The surface this binder covers is a patch of helices and neighbouring loops on a helix-hairpin-helix DNA-binding motif class 1 domain-containing protein from unclassified candidate division NC10. The sequence shown may be just one domain of that protein.

Target: MRAEAPTPIKVDLNQAGVEELGRLPGITPSLAERIARNRPYRKLDDLVTRKVLGKKQFARIRELVLVNRGSQ

Starting antibody Fv: VH: QVQLQQSGADLVRPGASVKLSCTASGFTIAYDHMHWVKQRPEQGLEWIGRIYPFNGNTKYAPKFQDKATLTADTSSNTAYLQLSSLTSEDTAVYYCGRNFSSGSWGQGTTLTVSS VL: DIVMTQSQKLMSTSVGDRVSITCKASQIINVYVAWYQQKPGQSPKPLIYLAAKRATGVPDRFTGSGSGTDFTLTINNVQSDDLADYFCLQNDLNTNTFGAGTKLELK

In silico complex, binder last:
């Protein structure tokens, strides 16, 4: 049945606009601004270790976001 | 309504500098990447660079590193493109754009460099 | 530098046709491709981002596809209003590069 699944499209934490960030699950407009204010991110875990998001908030979006190596 | 309003057409002499502006309404530029693009007549679009106005971080295409300087003023919600040492090759329409992927573009500013 | 190659400079079509405009990246860029439409005297207008997502207000007859290096903009049921220049853009975070463009005209 699974011939070819499309590659999941993920939101880049460093490049996405605040409106796109706000479309992530559990990300309010104020949380989206907090993410943007704390750019750049070097890795996904920075969201938690730098206290931008709580652990539960991060878990909801972990598989929906990325950090492109060139986005520092 | 989201809009990017660019400064008016400009006619300048070779060797001079010019500063083009792009003022946003309907959103704050602080948290979005602001891009600049050059288009010469009958030529394609060339990306000049981008700025993240919140912290002033910039990236430039290599061709423009010695030509262009991007700045922004979050209090006036305005991004700027400064072009130096103007030549006839700089005659073009210059566009500003928000977040390329889903954002708005300005109406363009025509720059004419005339000897 | 990432080069974006649009091998078709000019394409002729008829109203109602299906047209595919191609763009090839000089290296793997995953899905970081956008497509723009530009009509004479107008600013470029965003159509597609992240290879396949339509920008706000773009009709569903415009579709984007591809990943890696080979990308396609498909226009189904071409209308006269679709006659324009079409540009691909790689929007990797370090740099951005436009293709040279493809002009779509009526036969």
């Amino acid at each position: 049945m699974r011939a070819e699944a499309p590659t999941p499209i993920k939101v880049d934490l460093n490049q996405a606009g605040v409106e796109e960030l706000g479309r992530l699950p559990g990300i309010t407009p104020s949380l989206a601004e907090r993410i943007a204010r704390n750019r750049p991110y070097r890795k996904l875990d920075d969201l938690v270790t730098r206290k931008v998001l709580g652990k539960k908030q991060f878990a909801r979006i972990r598989e929906l976001v990325l950090v492109n190596r060139g986005s520092q | 309504q989201v809009q990017l309003q660019q400064s008016g057409a400009d006619l300048v002499r070779p060797g001079a500098s010019v500063k083009l502006s792009c003022t946003a309404s309907g959103f704050t530029i602080a948290y979005d990447h602001m891009h600049w693009v050059k288009q010469r007549p009958e030529q394609g679009l060339e990306w000049i660079g981008r700025i993240y106005p919140f912290n002033g971080n910039t990236k430039y295409a290599p061709k423009f590193q010695d030509k262009a300087t991007l700045t922004a003023d979050t209090s006036s919600n305005t991004a700027y493109l400064q072009l130096s040492s103007l030549t006839s090759e700089d005659t073009a329409v210059y566009y500003c754009g928000r977040n390329f992927s889903s954002g708005s573009w300005g109406q363009g500013t025509t720059l004419t460099v005339s000897s | 530098d990432i080069v974006m190659t649009q091998s078709q400079k000019l394409m002729s079509t008829s109203v109602g046709d299906r047209v595919s405009i191609t763009c090839k990246a000089s290296q793997i860029i995953n899905v970081y491709v956008a497509w723009y439409q530009q009509k004479p005297g107008q600013s470029p207008k965003p159509l597609i981002y992240l290879a396949a997502k339509r920008a706000t207000g773009v009709p569903d007859r415009f579709t984007g596809s591809g990943s890696g290096t080979d990308f396609t903009l498909t226009i189904n049921n071409v209308q006269s209003d679709d006659l324009a220049d079409y540009f691909c853009l790689q929007n990797d975070l370090n740099t951005n590069t436009f293709g040279a463009g493809t002009k779509l005209e009526l036969k």

Numbering runs sequentially along each chain, not by an antibody scheme. Every structure and binding effect here is computed rather than measured.

At the start, heavy-chain Y31 lies against target V18, E33, A36 and R37 and hydrogen-bonds to R37. Heavy-chain H33, Y52, F54 and R98 also meet the target, as do light-chain Y32, L50, K53 and N94. Each variant is made from, and compared with, the parent: the best design so far.

Does heavy-chain Y31V + light-chain L93Y leave affinity intact?

Prediction: No, computed affinity drops sharply. Heavy-chain Y31 spans target V18, E33, A36 and R37 in the parent, while light-chain L93 only grazes target N68 and G70. Valine may be too short to replace the ring, but the variant cannot be placed reliably, and neither change is tested alone.

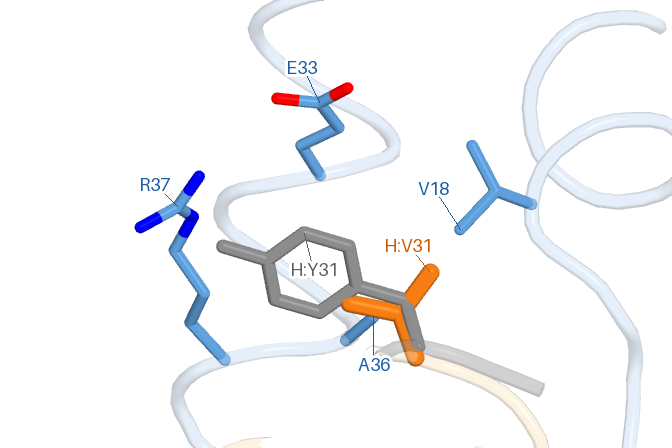
Heavy-chain Y31V is shown with the old side chain gray, the new one orange, and target V18, E33, A36 and R37 blue. Only one of the repeated predictions is pictured each time, with dashes for its possible hydrogen bonds; the text counts only contacts that most of the models share.

Is heavy-chain Y31S + light-chain D92A a help, a hindrance or neither?

Prediction: A hindrance to modelled binding. Serine removes the same broad ring, and alanine replaces a light-chain aspartate that brushes target N68. The ring seems the likelier loss, though the new contacts are uncertain.

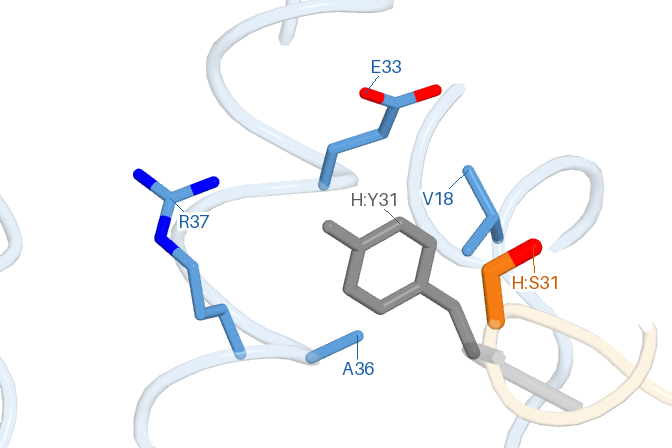
Heavy-chain Y31S appears beside target V18, E33, A36 and R37.

What does heavy-chain N99K + light-chain L50K do to binding?

Prediction: It greatly impairs expected binding. In the parent, heavy-chain N99 skims target Q15 and G17, and light-chain L50 rests on target I9. No dependable arrangement emerges for the variant, but a charged lysine plausibly suits that hydrophobic isoleucine less well than leucine does.

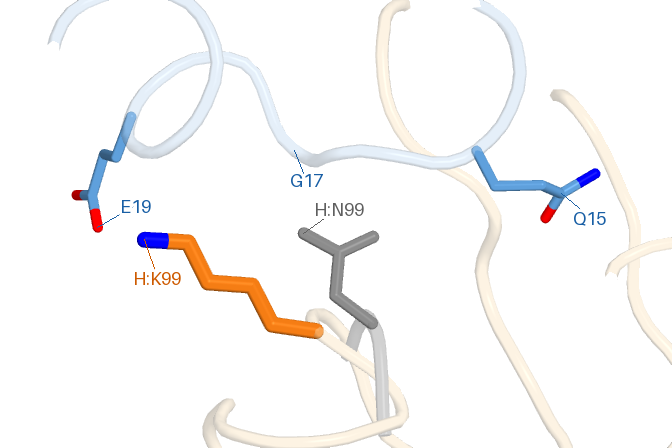
Heavy-chain N99K is laid onto the parent's pose near target Q15, G17 and E19.

Is heavy-chain N57D + light-chain Y32T an upgrade?

Prediction: Yes, a computed upgrade, and both changes pass into the new parent. Heavy-chain position 57 makes no consistent target contact before or after. Light-chain Y32 leans on target L66, whereas threonine just reaches target N68, and light-chain L93 gains packing against target N14. The smaller side chain may let the light chain settle differently, though the contacts explain the gain only partly.

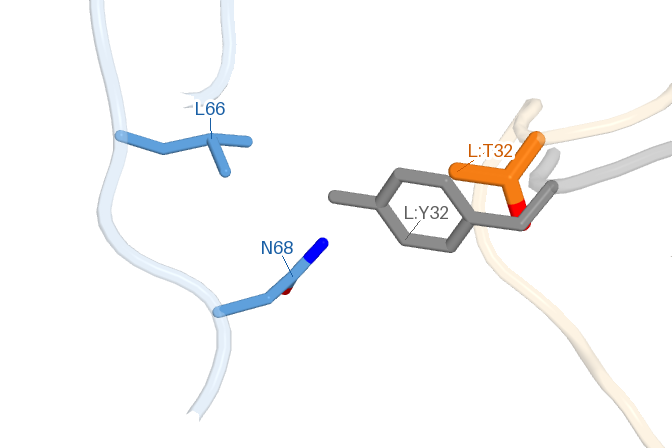
Light-chain Y32T is shown with target L66 and N68.

Does affinity survive heavy-chain Y52Q + light-chain L50H intact?

Prediction: No, modelled affinity drops. Heavy-chain Q52 keeps the tyrosine's hydrogen bond to target R39 but loses its packing there and its bond to the target A36 backbone. Light-chain H50 leaves target I9 to pack and hydrogen-bond with target E20, and light-chain L93 gains a backbone hydrogen bond to target Q15. The new polar contacts apparently fail to repay what is lost.

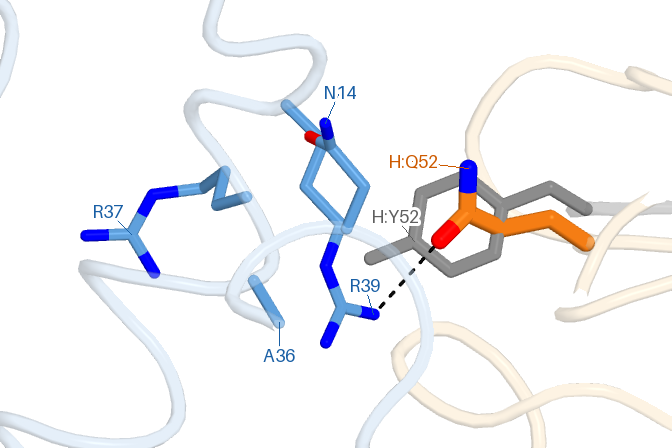
Heavy-chain Y52Q appears with target N14, A36, R37 and R39.

What is the verdict on light-chain Y49W + L93V: help, hindrance or neither?

Prediction: A major hindrance to computed binding. Light-chain Y49, in the framework, grazes target E20, while tryptophan finds no lasting contact. Light-chain L93 sits against target N14 and Q15, while valine only brushes Q15, suggesting that leucine's extra reach matters.

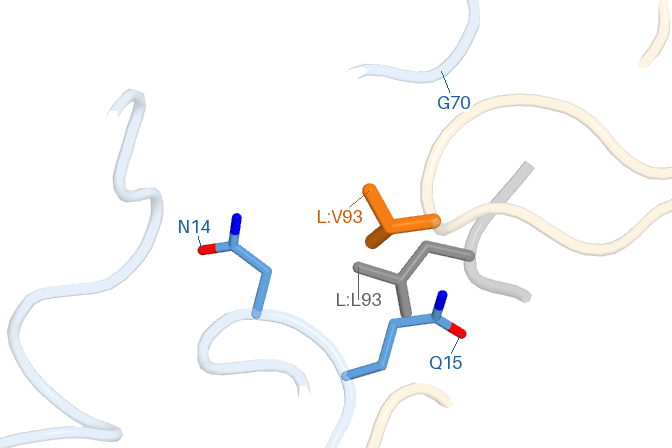
Light-chain L93V is drawn with target N14, Q15 and G70.

How does light-chain V33L + D92L affect binding?

Prediction: It severely impairs modelled binding. Light-chain V33 has no regular target partner, and light-chain D92 only skims target Q15. With the variant's placement unresolved, these sparse contacts do not explain the loss.

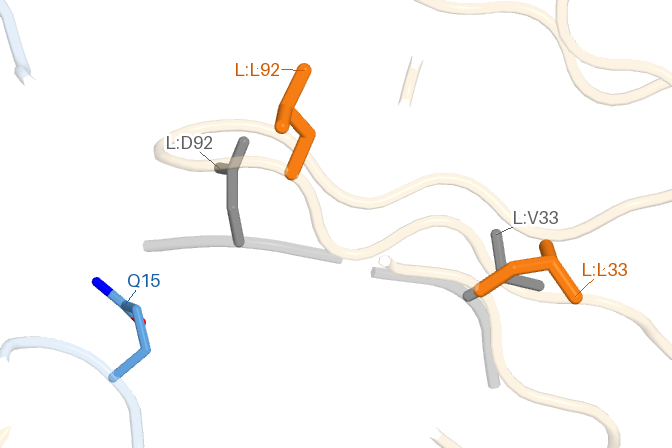
Light-chain V33L + D92L is shown with target Q15.

Is heavy-chain D32G + R98K an upgrade?

Prediction: No, a steep computed downgrade. In the parent, heavy-chain D32 hydrogen-bonds to the target V18 backbone, and heavy-chain R98 forms a salt bridge with target E19. Glycine may loosen the loop, and lysine keeps the charge with a different shape, but there is no trustworthy model to show which matters.

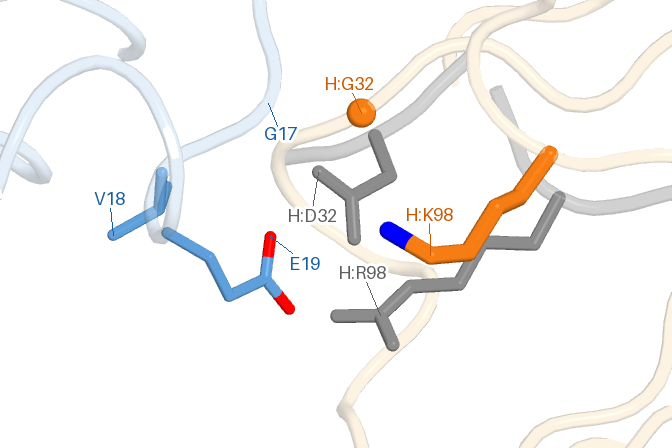
Heavy-chain D32G + R98K appears with target G17, V18 and E19.

Does light-chain Y49D + D92S leave affinity intact?

Prediction: No, expected affinity falls. Light-chain position 49 loses its faint contact with target E20, while light-chain S92 grazes target Q15, as aspartate does, and also R69. Elsewhere, heavy-chain D32 loses its bond to the target V18 backbone. Repulsion between the new aspartate and target E20 is one possible cause.

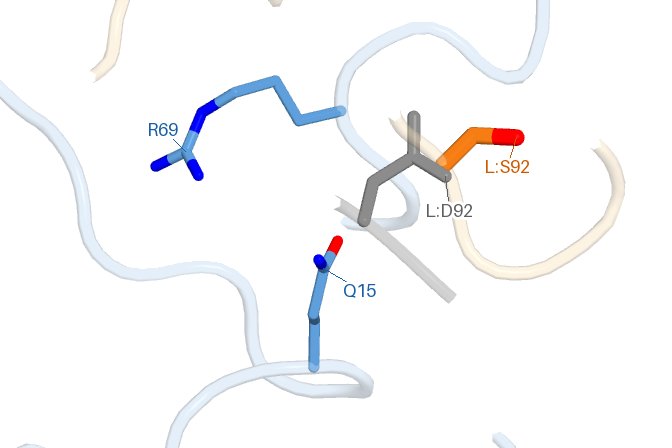
Light-chain D92S is shown beside target Q15 and R69.

Does heavy-chain H33R + light-chain L93Y help, hinder or do neither?

Prediction: It strongly hinders computed binding. Heavy-chain H33 lightly touches target N14, Q15 and R39 in the parent, and light-chain L93 rests on target N14 and Q15. The new contacts are unclear, but arginine might repel target R39, and tyrosine might be too bulky for the leucine's place.

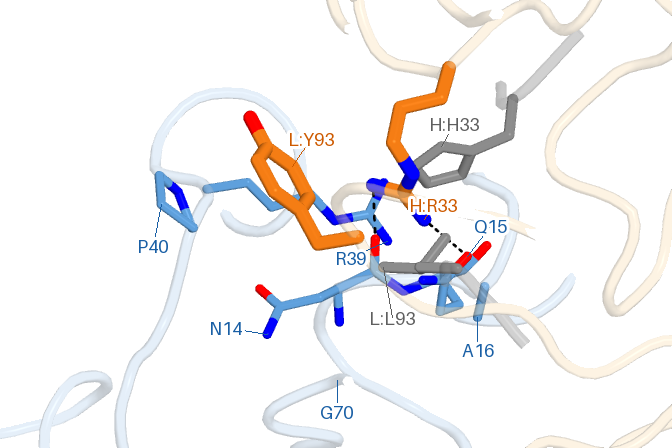
Heavy-chain H33R + light-chain L93Y is drawn with target residues including N14, Q15 and R39.

What does heavy-chain D32G + Y52L do to binding?

Prediction: It greatly weakens modelled binding. Heavy-chain D32 bonds to the target V18 backbone, while heavy-chain Y52 lies along target R39 and hydrogen-bonds to it and to the target A36 backbone. Neither replacement can form side-chain hydrogen bonds, which may be why no convincing fit appears.

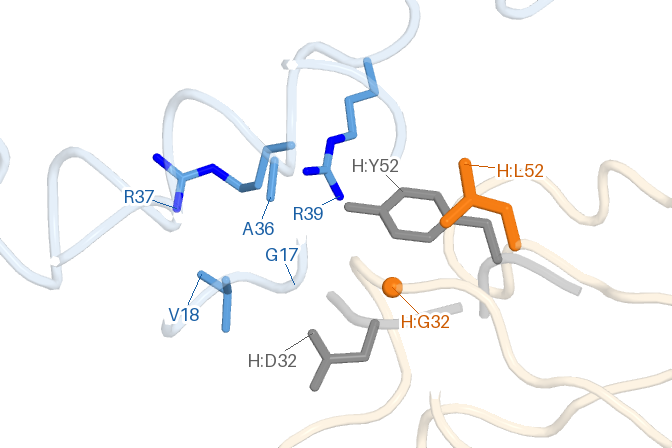
Heavy-chain D32G + Y52L is laid onto the parent's pose with target G17, V18, A36, R37 and R39.

Is heavy-chain Y31A + F54L an upgrade?

Prediction: No, a large computed downgrade. Both heavy-chain rings press against target R37 in the parent, and Y31 also covers target V18, E33 and A36. The variant's position is uncertain, but flat rings often pack well along arginine, so removing both is probably costly.

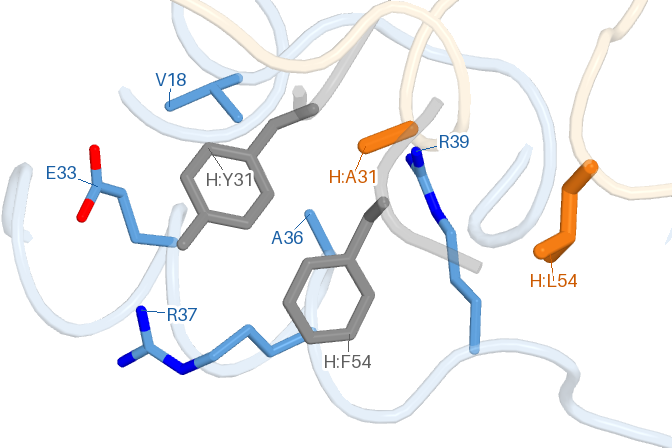
Heavy-chain Y31A + F54L appears with target V18, E33, A36, R37 and R39.

Is affinity intact after light-chain D92P + L93P?

Prediction: No, expected affinity plunges. In the parent, light-chain D92 brushes target Q15 and light-chain L93 lies against target N14 and Q15. Proline restricts the backbone, so adjacent prolines may distort CDR-L3, although no reliable complex confirms this.

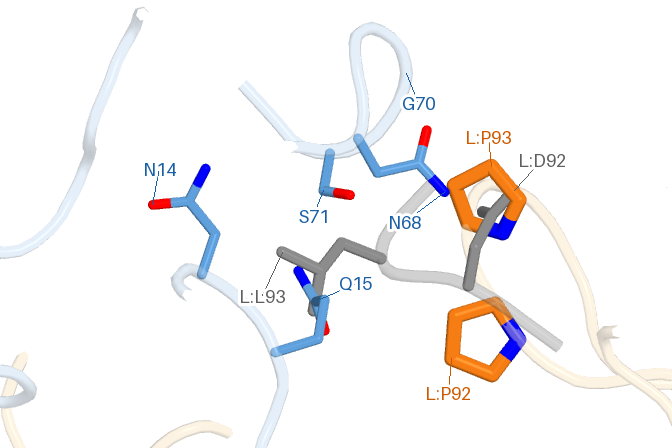
Light-chain D92P + L93P is shown with target N14, Q15, N68, G70 and S71.

Is heavy-chain D32N + F54H a help, a hindrance or neither?

Prediction: A serious hindrance to modelled binding. Asparagine removes the charge of the side chain that bonds to the target V18 backbone, and histidine replaces the ring on target R37 with a smaller, more polar one. Either could contribute, and the resulting contacts remain unresolved.

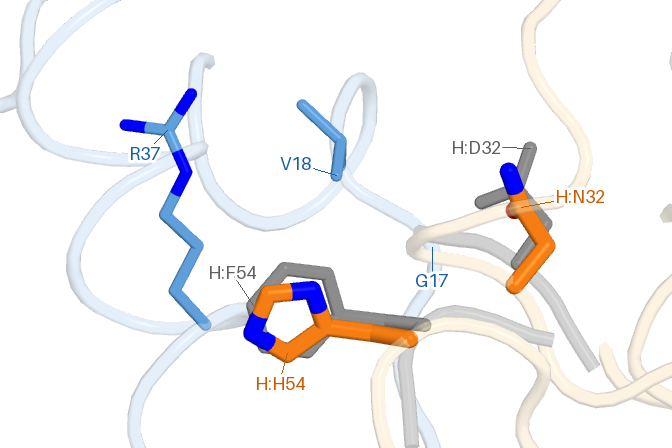
Heavy-chain D32N + F54H is drawn with target G17, V18 and R37.

How does heavy-chain H33Y + light-chain N94I affect binding?

Prediction: It enhances computed binding, and this variant becomes the parent. Both positions touch the target only lightly: heavy-chain 33 shifts from target N14, Q15 and R39 to N14, R39 and P40, and light-chain 94 from target G70 to R69. Elsewhere, heavy-chain Y31 regains a hydrogen bond to target R37, and light-chain T32 packs and hydrogen-bonds with target N68, while heavy-chain D32 loses its bond to target V18. The benefit may therefore be indirect, and neither change can take sole credit.

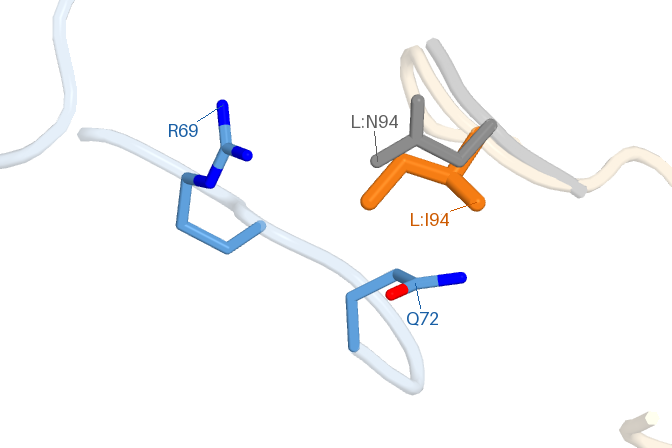
Light-chain N94I is shown near target R69 and Q72, with the old binder laid onto the new pose.

Is heavy-chain F54W + R98Y an upgrade?

Prediction: No, a severe modelled downgrade. Heavy-chain F54 rests on target R37, while heavy-chain R98 no longer holds a consistent target contact in this parent. Tryptophan may crowd the site, or tyrosine may disturb CDR-H3, but the variant's fit is too uncertain to tell.

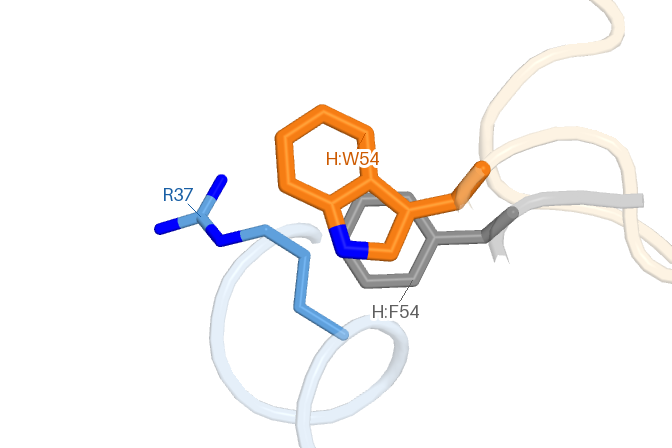
Heavy-chain F54W appears beside target R37.

Does light-chain T32Y + D92L leave affinity intact?

Prediction: No, computed affinity falls steeply. Light-chain T32 packs and hydrogen-bonds with target N68, and light-chain D92 now lies against target R69 and G70, bonding to the G70 backbone. Leucine cannot make that side-chain bond, and the restored tyrosine may fit poorly, though the variant has no dependable placement.

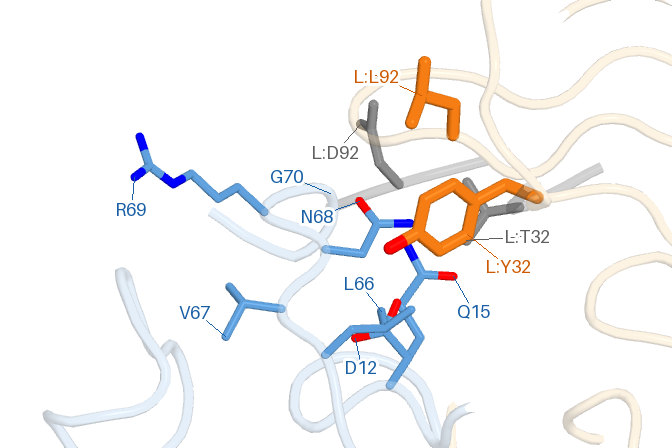
Light-chain T32Y + D92L is drawn with target residues including L66, N68, R69 and G70.

The best design overall carries heavy-chain H33Y + N57D and light-chain Y32T + N94I. It is predicted to bind far better than the start, with moderate confidence in its modelled interface.

Final design: VH: QVQLQQSGADLVRPGASVKLSCTASGFTIAYDYMHWVKQRPEQGLEWIGRIYPFNGDTKYAPKFQDKATLTADTSSNTAYLQLSSLTSEDTAVYYCGRNFSSGSWGQGTTLTVSS VL: DIVMTQSQKLMSTSVGDRVSITCKASQIINVTVAWYQQKPGQSPKPLIYLAAKRATGVPDRFTGSGSGTDFTLTINNVQSDDLADYFCLQNDLITNTFGAGTKLELK

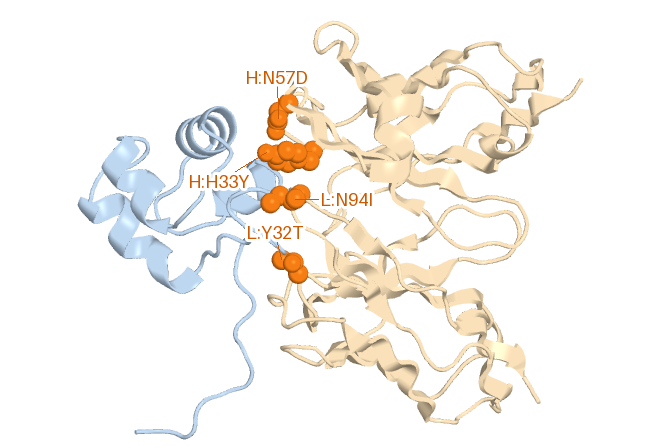
The whole final complex shows the target in pale blue, the binder in pale orange, and the side chains that differ from the start as orange spheres.

What the predictions favor on this target is an aromatic heavy-chain cluster: Y31 across target V18, E33, A36 and R37, Y52 at target A36 and R39, and F54 on target R37. The tyrosines supply hydrogen bonds as well as flat packing surfaces.

On the light chain, they favor leucine at 50 against target I9 and at 93 against target N14 and Q15, with small polar side chains along the target's terminal loop: T32 for target N68 and D92 for target R69 and G70. In the final model, light-chain K53 also rests on target I9 and forms a salt bridge with target E20, and light-chain N91 bonds to target Q15 and N68, though neither position is varied. Heavy-chain Y33 and D57 and light-chain I94 accompany the gains despite little or no direct contact.

The predictions disfavor shrinking the aromatic cluster or enlarging heavy-chain F54, putting polar residues at light-chain 50, replacing light-chain D92 or L93, and adding prolines to CDR-L3. Variants altering heavy-chain D32 or R98 or light-chain Y49, or adding positive charge at heavy-chain 33 or 99, also fare poorly. Because every change comes paired with another, each single-position preference remains an inference.